The target is a cupin type-1 domain-containing protein from Orbiliaceae.

Target sequence: MSLALITLAPCGILPAHIHPRAANYVLSTKGSTRTYFYEENGAKMIENILTPNTMTIFPQAVLHTMFNEGCTEATLVSALSSEDPGTLTFANSLFELPIDLVSTTFGGDISSFRSRVPNLASNAIAGTRDCLARCRK

Starting minibinder sequence: GNPFEYVNFAADGGKLDPEKLPPYHRVLRAVAVKLAHEAVEKGASQEELKEAAREVNRGDLARAKSLSPEELEAFANRLVREVANQ

Predicted structure:
Amino acid sequence: MSLALITLAPCGILPAHIHPRAANYVLSTKGSTRTYFYEENGAKMIENILTPNTMTIFPQAVLHTMFNEGCTEATLVSALSSEDPGTLTFANSLFELPIDLVSTTFGGDISSFRSRVPNLASNAIAGTRDCLARCRK
Amino acid sequence: GNPFEYVNFAADGGKLDPEKLPPYHRVLRAVAVKLAHEAVEKGASQEELKEAAREVNRGDLARAKSLSPEELEAFANRLVREVANQ
């Protein structure tokens, strides 16, 4: 088992990723966090709101993301079923593929976006402009 | 490998039913809940959580991997009750 403390600032996002070698149990301990995952092509997207003492499972290798849409800090504990779960961050991994293949997939040249994608490396990021503006009030 | 199979518990609700998890995953969940509550009470750091994970990997989780199916069921049920009674 691996354990991580997740802290999401107001509007904070844990970007879309997978854990190749582990399932991921996530328990909310403070605040409210919206979670999303897909099992596979053709499966329904699963969306949950985690409030304190509620838990969800992200199955092994499913694409998932988390969002604190609130204006207060949210905290969670992540328990991964492996001591070496691995992490594959969607945006960074996608843009590591040959850019002509990626551009064709999106229907046009997106090579300029590659340089704008930061190293996300399983880190939480600041939220959307609209969420941050709403929460400044 | 992963000792745990995916179980789709209420795809539209997202809440876990602890009774429907496989026994080893009931152990994992119970340990995770217990450590999460302790971390909140103590204000534990990420490094303290990492040490707690190493301790349970050598302890309860190592034991759970060595148990027979019937022993594992009893162990999982005991841990779930302990967490529910905190």

All structures and binding outcomes described here are computed rather than measured.

## Step 1: A36E

The binder bearing A36E is predicted to stick to the target worse than the running best, here the starting design. Binder A36, in helix 1, rests against target V77, and the variant cannot be placed with confidence. This hydrophobic spot probably suits neither the length nor the charge of glutamate. Alanine stays.

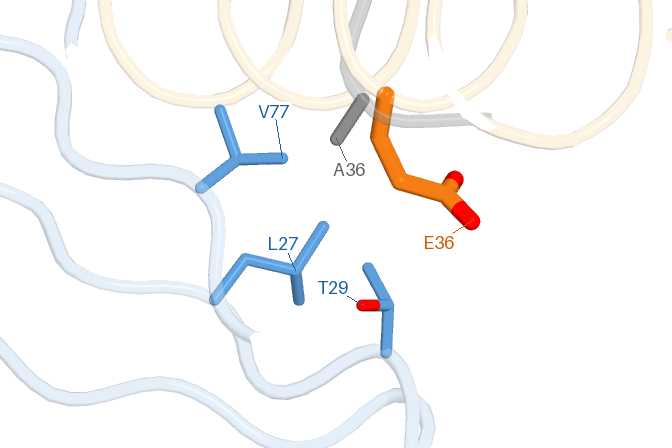
A36E beside target L27, T29 and V77, with the old side chain gray, the new one orange and target residues blue. Dashes in these pictures mark polar contacts in a single prediction; the description keeps to bonds found in a majority of the models.

## Step 2: A53Y

If A53Y is tested, it is expected to come out behind the running best. Binder A53, in helix 2, lies against target L3. With tyrosine there, no reliable binding arrangement emerges, which suggests too little room for an aromatic ring. The mutation is dropped.

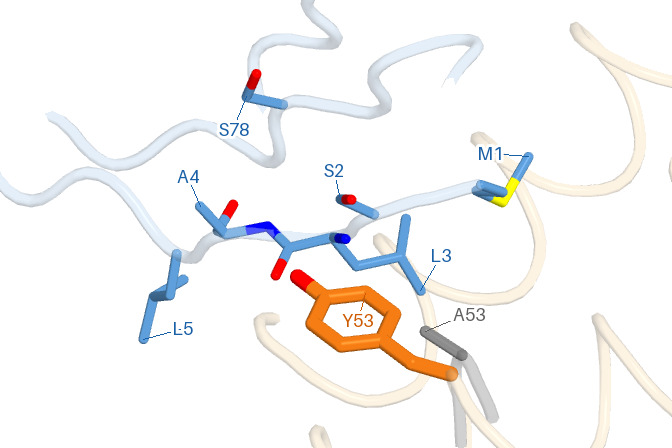
A53Y laid onto the earlier pose, with target M1 to L5 and S78.

## Step 3: N8D

The mutation under evaluation is N8D, and the result is a tighter predicted binder than the running best. Binder loop residue N8 only grazes target E39. Aspartate puts a negative charge near that glutamate, which would ordinarily be unfavorable, so the contacts do not explain the gain. N8D is carried forward.

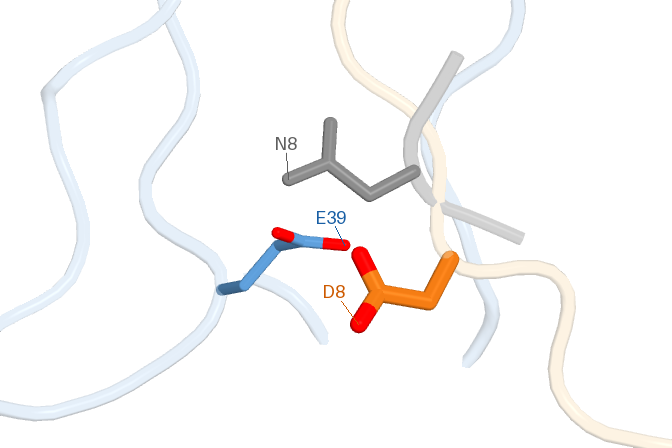
N8D near target E39, with the old binder laid onto the new pose.

## Step 4: H25V

The modelled interaction of the H25V variant loses strength against the running best. Binder H25, in helix 1, leans on target Y25 and hydrogen-bonds to it, whereas the variant has no dependable pose. The short, branched valine may reach the target ring poorly, and its side chain cannot hydrogen-bond. Histidine stays.

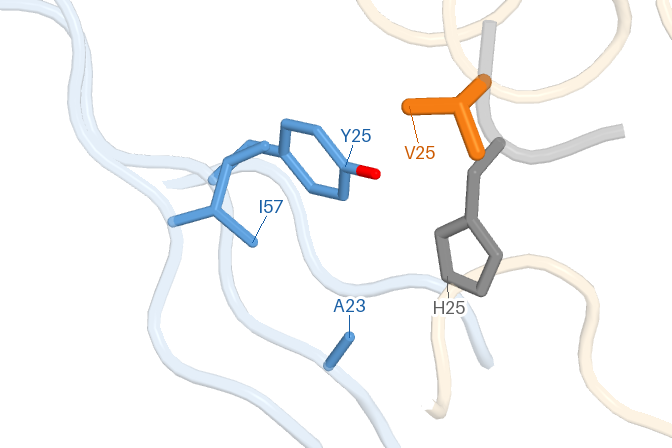
H25V with target A23, Y25 and I57.

## Step 5: L28G

The binder bearing L28G is predicted to hold the target far less well than the running best. Binder L28, in helix 1, sits against target M1 and S81, and without it the binder's placement becomes uncertain. Glycine removes that packing surface and probably loosens the helix too. Leucine is retained.

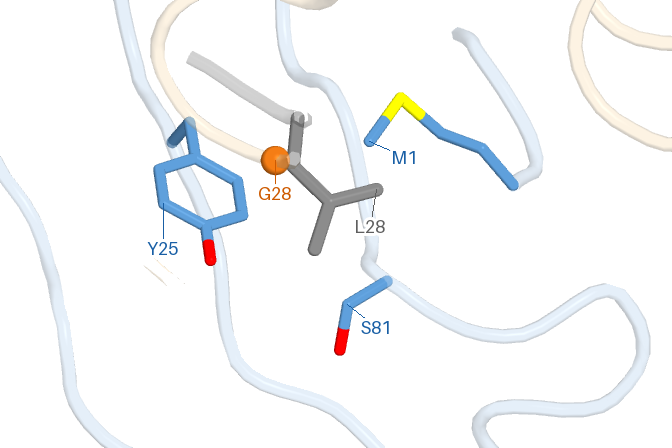
L28G with target M1, Y25 and S81.

## Step 6: H37N and N57R

Tested together, H37N and N57R are expected to fall far behind the running best. Binder H37, in helix 1, hydrogen-bonds to target N53. Binder N57, in helix 2, bonds to the backbone of target M1 and touches target E83. The variant yields no trustworthy pose. Asparagine may be too short at position 37, or arginine too bulky at 57 despite the nearby acid, but the effects cannot be separated. Neither is kept.

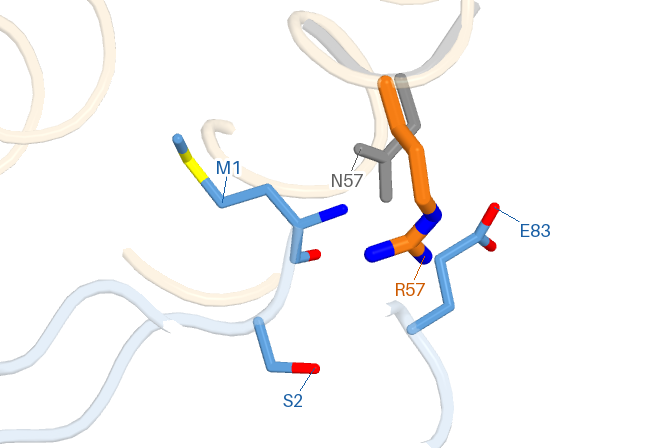
N57R laid onto the earlier pose, with target M1, S2 and E83.

## Step 7: H25Y

Here H25Y is evaluated, and it gives a looser predicted binder than the running best. Tyrosine spreads across target A23, Y25 and I57, while the hydrogen bond to target Y25 now comes from the binder backbone instead of the histidine side chain. The wider contact does not explain the loss, although the larger ring may fit with some strain. Histidine stays.

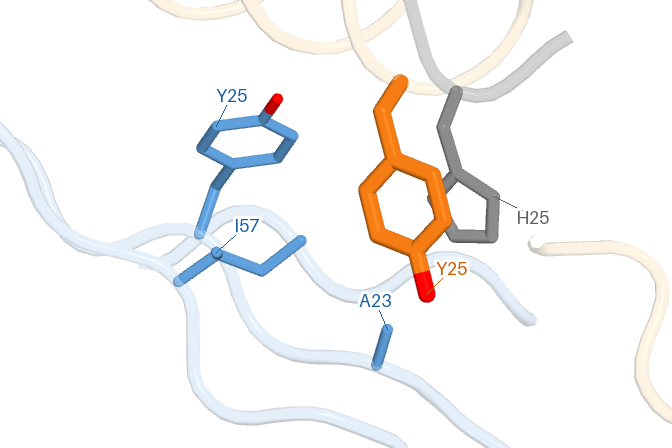
H25Y with target A23, Y25 and I57.

## Step 8: Y6N

The computed interaction of the Y6N variant gains strength over the running best. Binder loop residue Y6 met target E39 and P59 in the starting design, but has no stable contact in the running best, and asparagine makes none either. The binder repositions, however, bringing its F4 against target A23, I57 and P59. The benefit may therefore be indirect, through the arrangement of the loop. Y6N is carried forward.

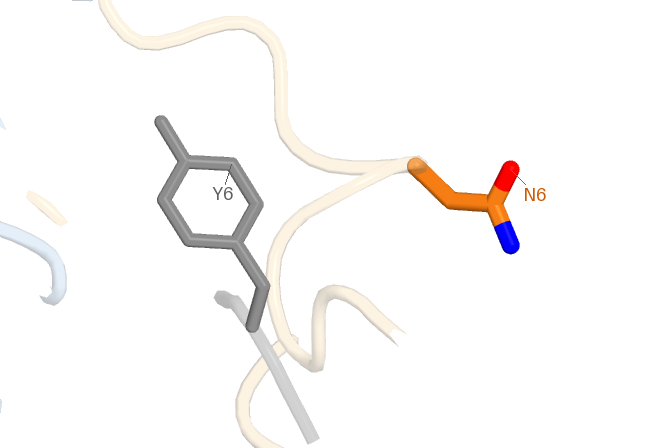
Y6N, with the old binder laid onto the new pose and no target residue near enough to draw.

## Step 9: N57D

The binder bearing N57D is predicted to stick far worse than the running best. Aspartate keeps the hydrogen bond to the backbone of target M1, but sets a negative charge beside target E83, where the neutral amide had rested. The side chains are nearly the same shape, so repulsion is the likely cause. Binder Q46 also loses its bond to the backbone of target L5. Asparagine stays.

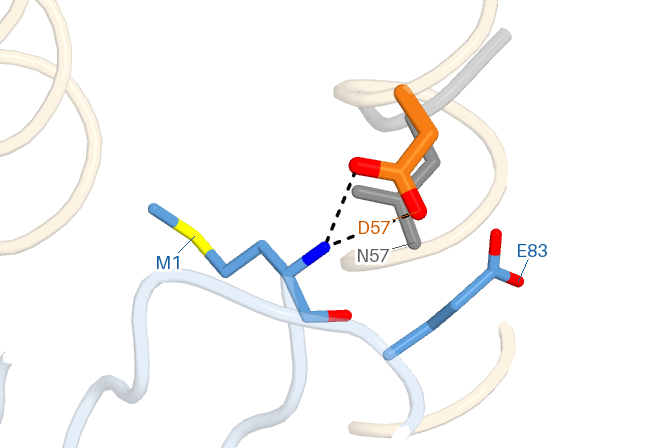
N57D with target M1 and E83.

## Step 10: G14S

If G14S is tested, it is expected to trail the running best by a wide margin. Binder loop residue G14 skims target I46, N48 and T56, while serine finds no lasting contact. The pose changes, and binder F4 leaves target A23, I57 and P59. Glycine may permit a backbone shape that serine disfavors, and it is retained.

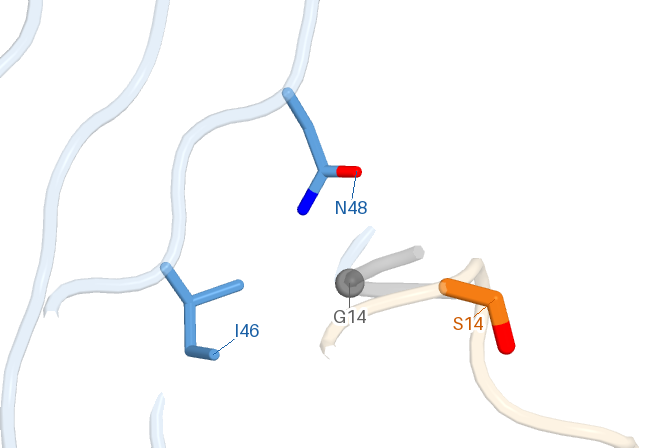
G14S with target I46 and N48.

## Step 11: L16Y and A32F

The pair under evaluation is L16Y and A32F, and the result is a tighter predicted binder than the running best. In the binder loop, Y16 keeps leucine's contact with target I57 and adds T56. In helix 1, A32 scarcely reached the target, whereas F32 lies against target L3, Y25, L27, M55, V77, S78 and A79. Filling this largely hydrophobic patch of strands plausibly helps, though neither mutation is tested alone. Both are carried forward.

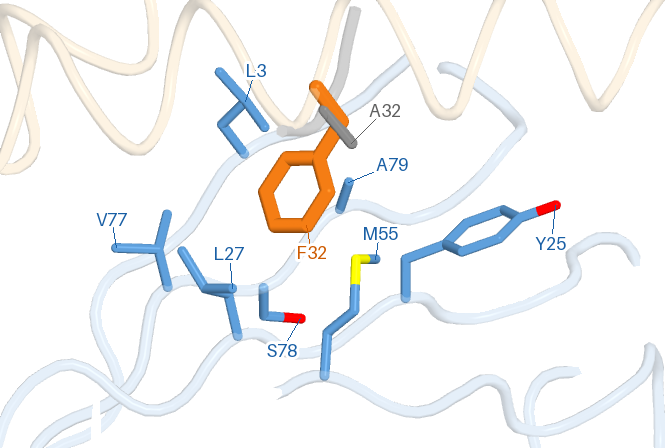
A32F with target L3, Y25, L27, M55, V77, S78 and A79.

## Step 12: Q46L

The modelled interaction of the Q46L variant is much weaker than that of the running best. Binder Q46, in helix 2, hydrogen-bonds to the backbone of target L3 and L5 and touches A4. Leucine merely rests on target L5, probably leaving the strand's polar backbone groups without a partner. Glutamine stays.

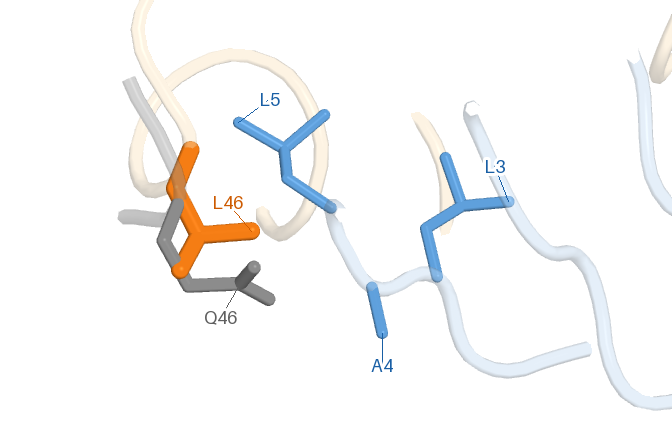
Q46L with target L3, A4 and L5.

## Step 13: H25E and L49F

The binder bearing H25E and L49F is predicted to stick far worse than the running best. Binder E25 preserves the hydrogen bond to target Y25. In helix 2, F49 keeps leucine's contacts with target L3, A4 and L5 and adds V77, but binder F4 and F9 lose some packing. The new charge or the larger ring could be responsible, and the contacts do not settle which. Both are dropped.

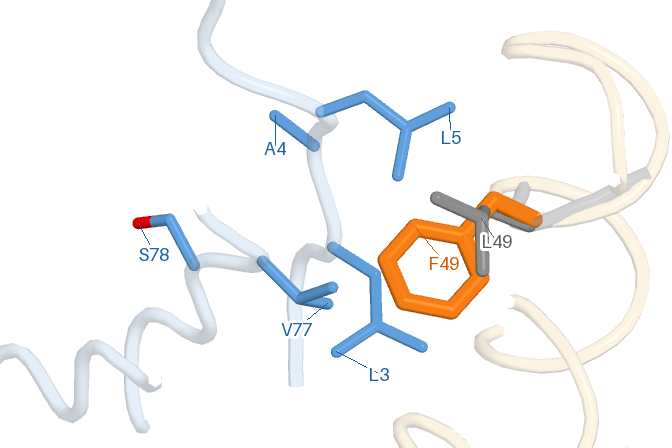
L49F with target L3, A4, L5, V77 and S78.

## Step 14: H25L

If H25L is tested, it is expected to come out about level with the running best. Leucine touches target A23, and its backbone takes over the hydrogen bond to target Y25. Elsewhere, binder F4 loses contacts while V7 and D8 gain them. Histidine's side-chain bond thus seems replaceable, at least in this background, and leucine may fit better than valine or tyrosine did. The running best keeps H25.

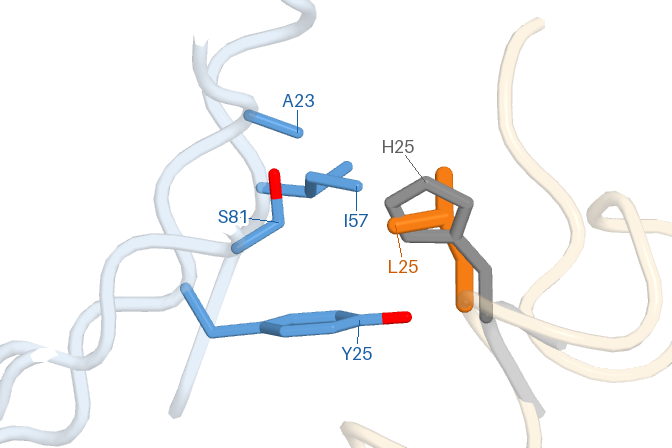
H25L with target A23, Y25, I57 and S81.

## Step 15: L21I and L49I

Here L21I and L49I are evaluated, and the variant is predicted to bind about as tightly as the running best. Binder loop residue L21 only brushes target Y25 and I57, and I21 has no persistent contact. Binder I49 covers target L3, A4 and L5 as leucine did. Although the pose moves, the swaps preserve size and hydrophobicity, which may explain the tolerance. Neither is adopted.

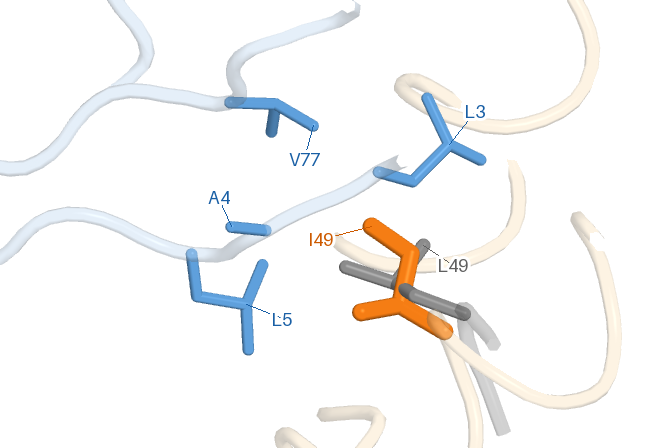
L49I with target L3, A4, L5 and V77.

## Step 16: F9H

The computed interaction of the F9H variant roughly keeps the strength of the running best. Binder loop residue F9 contacts target F37, E39, I46, I57 and P59, while histidine reaches only T56 and I57. As the binder resettles, its D8 forms backbone hydrogen bonds with target N53 and M55, perhaps offsetting the lost packing. Phenylalanine stays.

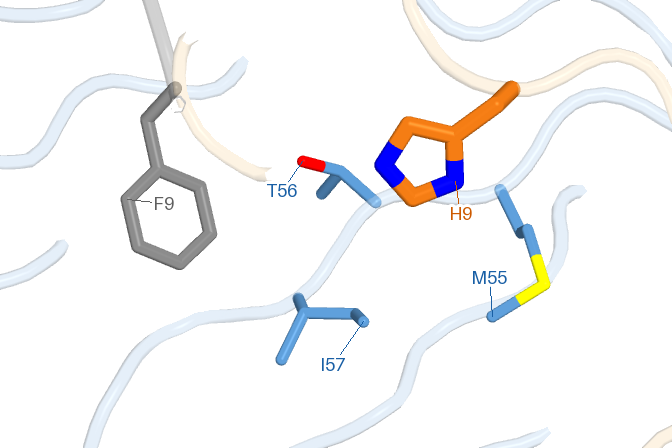
F9H with target M55, T56 and I57, the old binder laid onto the new pose.

## Step 17: S45F

The binder bearing S45F is predicted to hold the target far less well than the running best. Binder S45, in the loop before helix 2, lightly touches target L5, and phenylalanine finds no stable partner. The binder moves, losing its F4 contacts but gaining others, including a salt bridge from K15 to target E39. These exchanges do not clearly explain the loss. Serine, which is kept, may cap the helix that presents binder Q46.

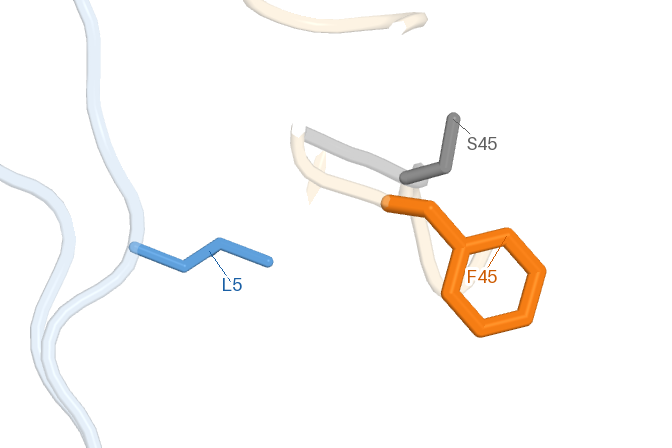
S45F with target L5.

## Step 18: R29I

If R29I is tested, it is expected to come out ahead of the running best. At this helix 1 position, both side chains lie against target Y25 and M55, but isoleucine brings no charge to that largely nonpolar surface. The pose also adjusts: binder F4 gives up its packing, V7 meets target M55, and the backbones of binder N6 and D8 bond to target N53. Both the nonpolar match and the loop's new seating may contribute. R29I is carried forward.

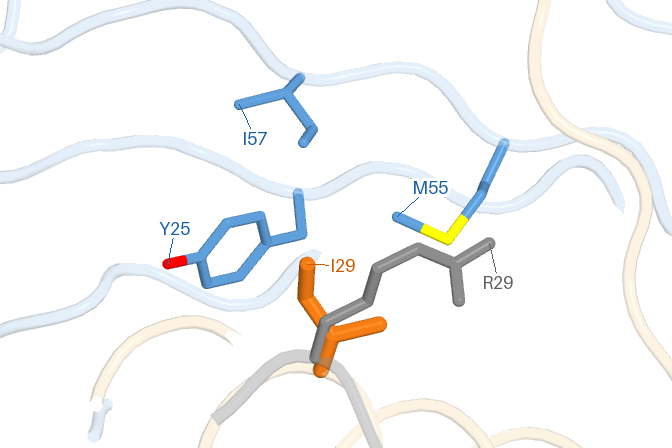
R29I with target Y25, M55 and I57.

## Step 19: L49I

Evaluated alone, L49I gives a binder predicted to be about as tight as the running best. Isoleucine retains leucine's contacts with target L3, A4 and L5, while binder Q46 trades its bond to the backbone of target L3 for packing against L5. Either aliphatic side chain appears adequate, and leucine stays.

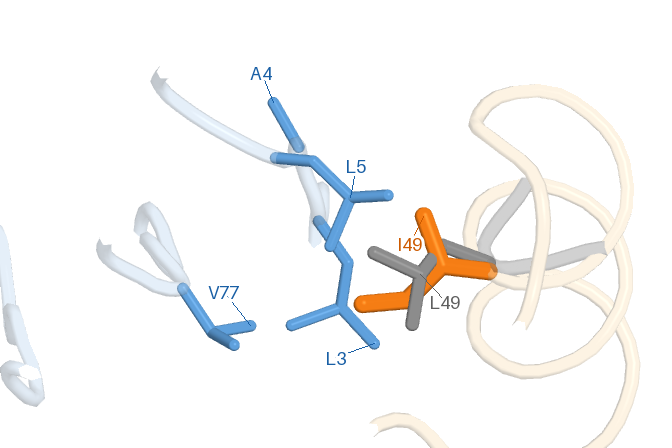
L49I with target L3, A4, L5 and V77.

## The overall best design

The design from step 18 is the overall best. It carries Y6N, N8D, L16Y, R29I and A32F, has a confidently modelled interface, and is predicted to bind far better than the start.

Final sequence: GNPFENVDFAADGGKYDPEKLPPYHRVLIAVFVKLAHEAVEKGASQEELKEAAREVNRGDLARAKSLSPEELEAFANRLVREVANQ

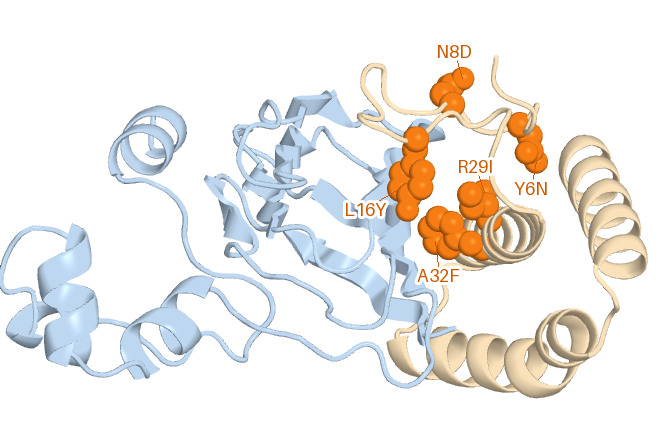
The final complex, with the target pale blue, the binder pale orange and side chains that differ from the start as orange spheres.

The predictions favor hydrophobic side chains on helix 1, facing the target's strands: leucine at 28, isoleucine at 29 and phenylalanine at 32, the last tested only alongside Y16. Binder positions 36 and 53 do better with alanine than with the larger residues tried. Position 49 accepts leucine or isoleucine, and position 25 histidine or leucine.

They also favor neutral amides at binder positions 46 and 57, which bond to the target's N-terminal backbone. In the binder's N-terminal loop, N6 and D8 are preferred, and the backbone from 6 to 12 runs along target N48, N53 and M55. Binder F4 packing appears dispensable.

The models argue against negative charge at binder positions 36 and 57, an aromatic ring at 45 or 53, valine or tyrosine at 25, serine in place of G14, and removal of the L28 side chain or the Q46 amide.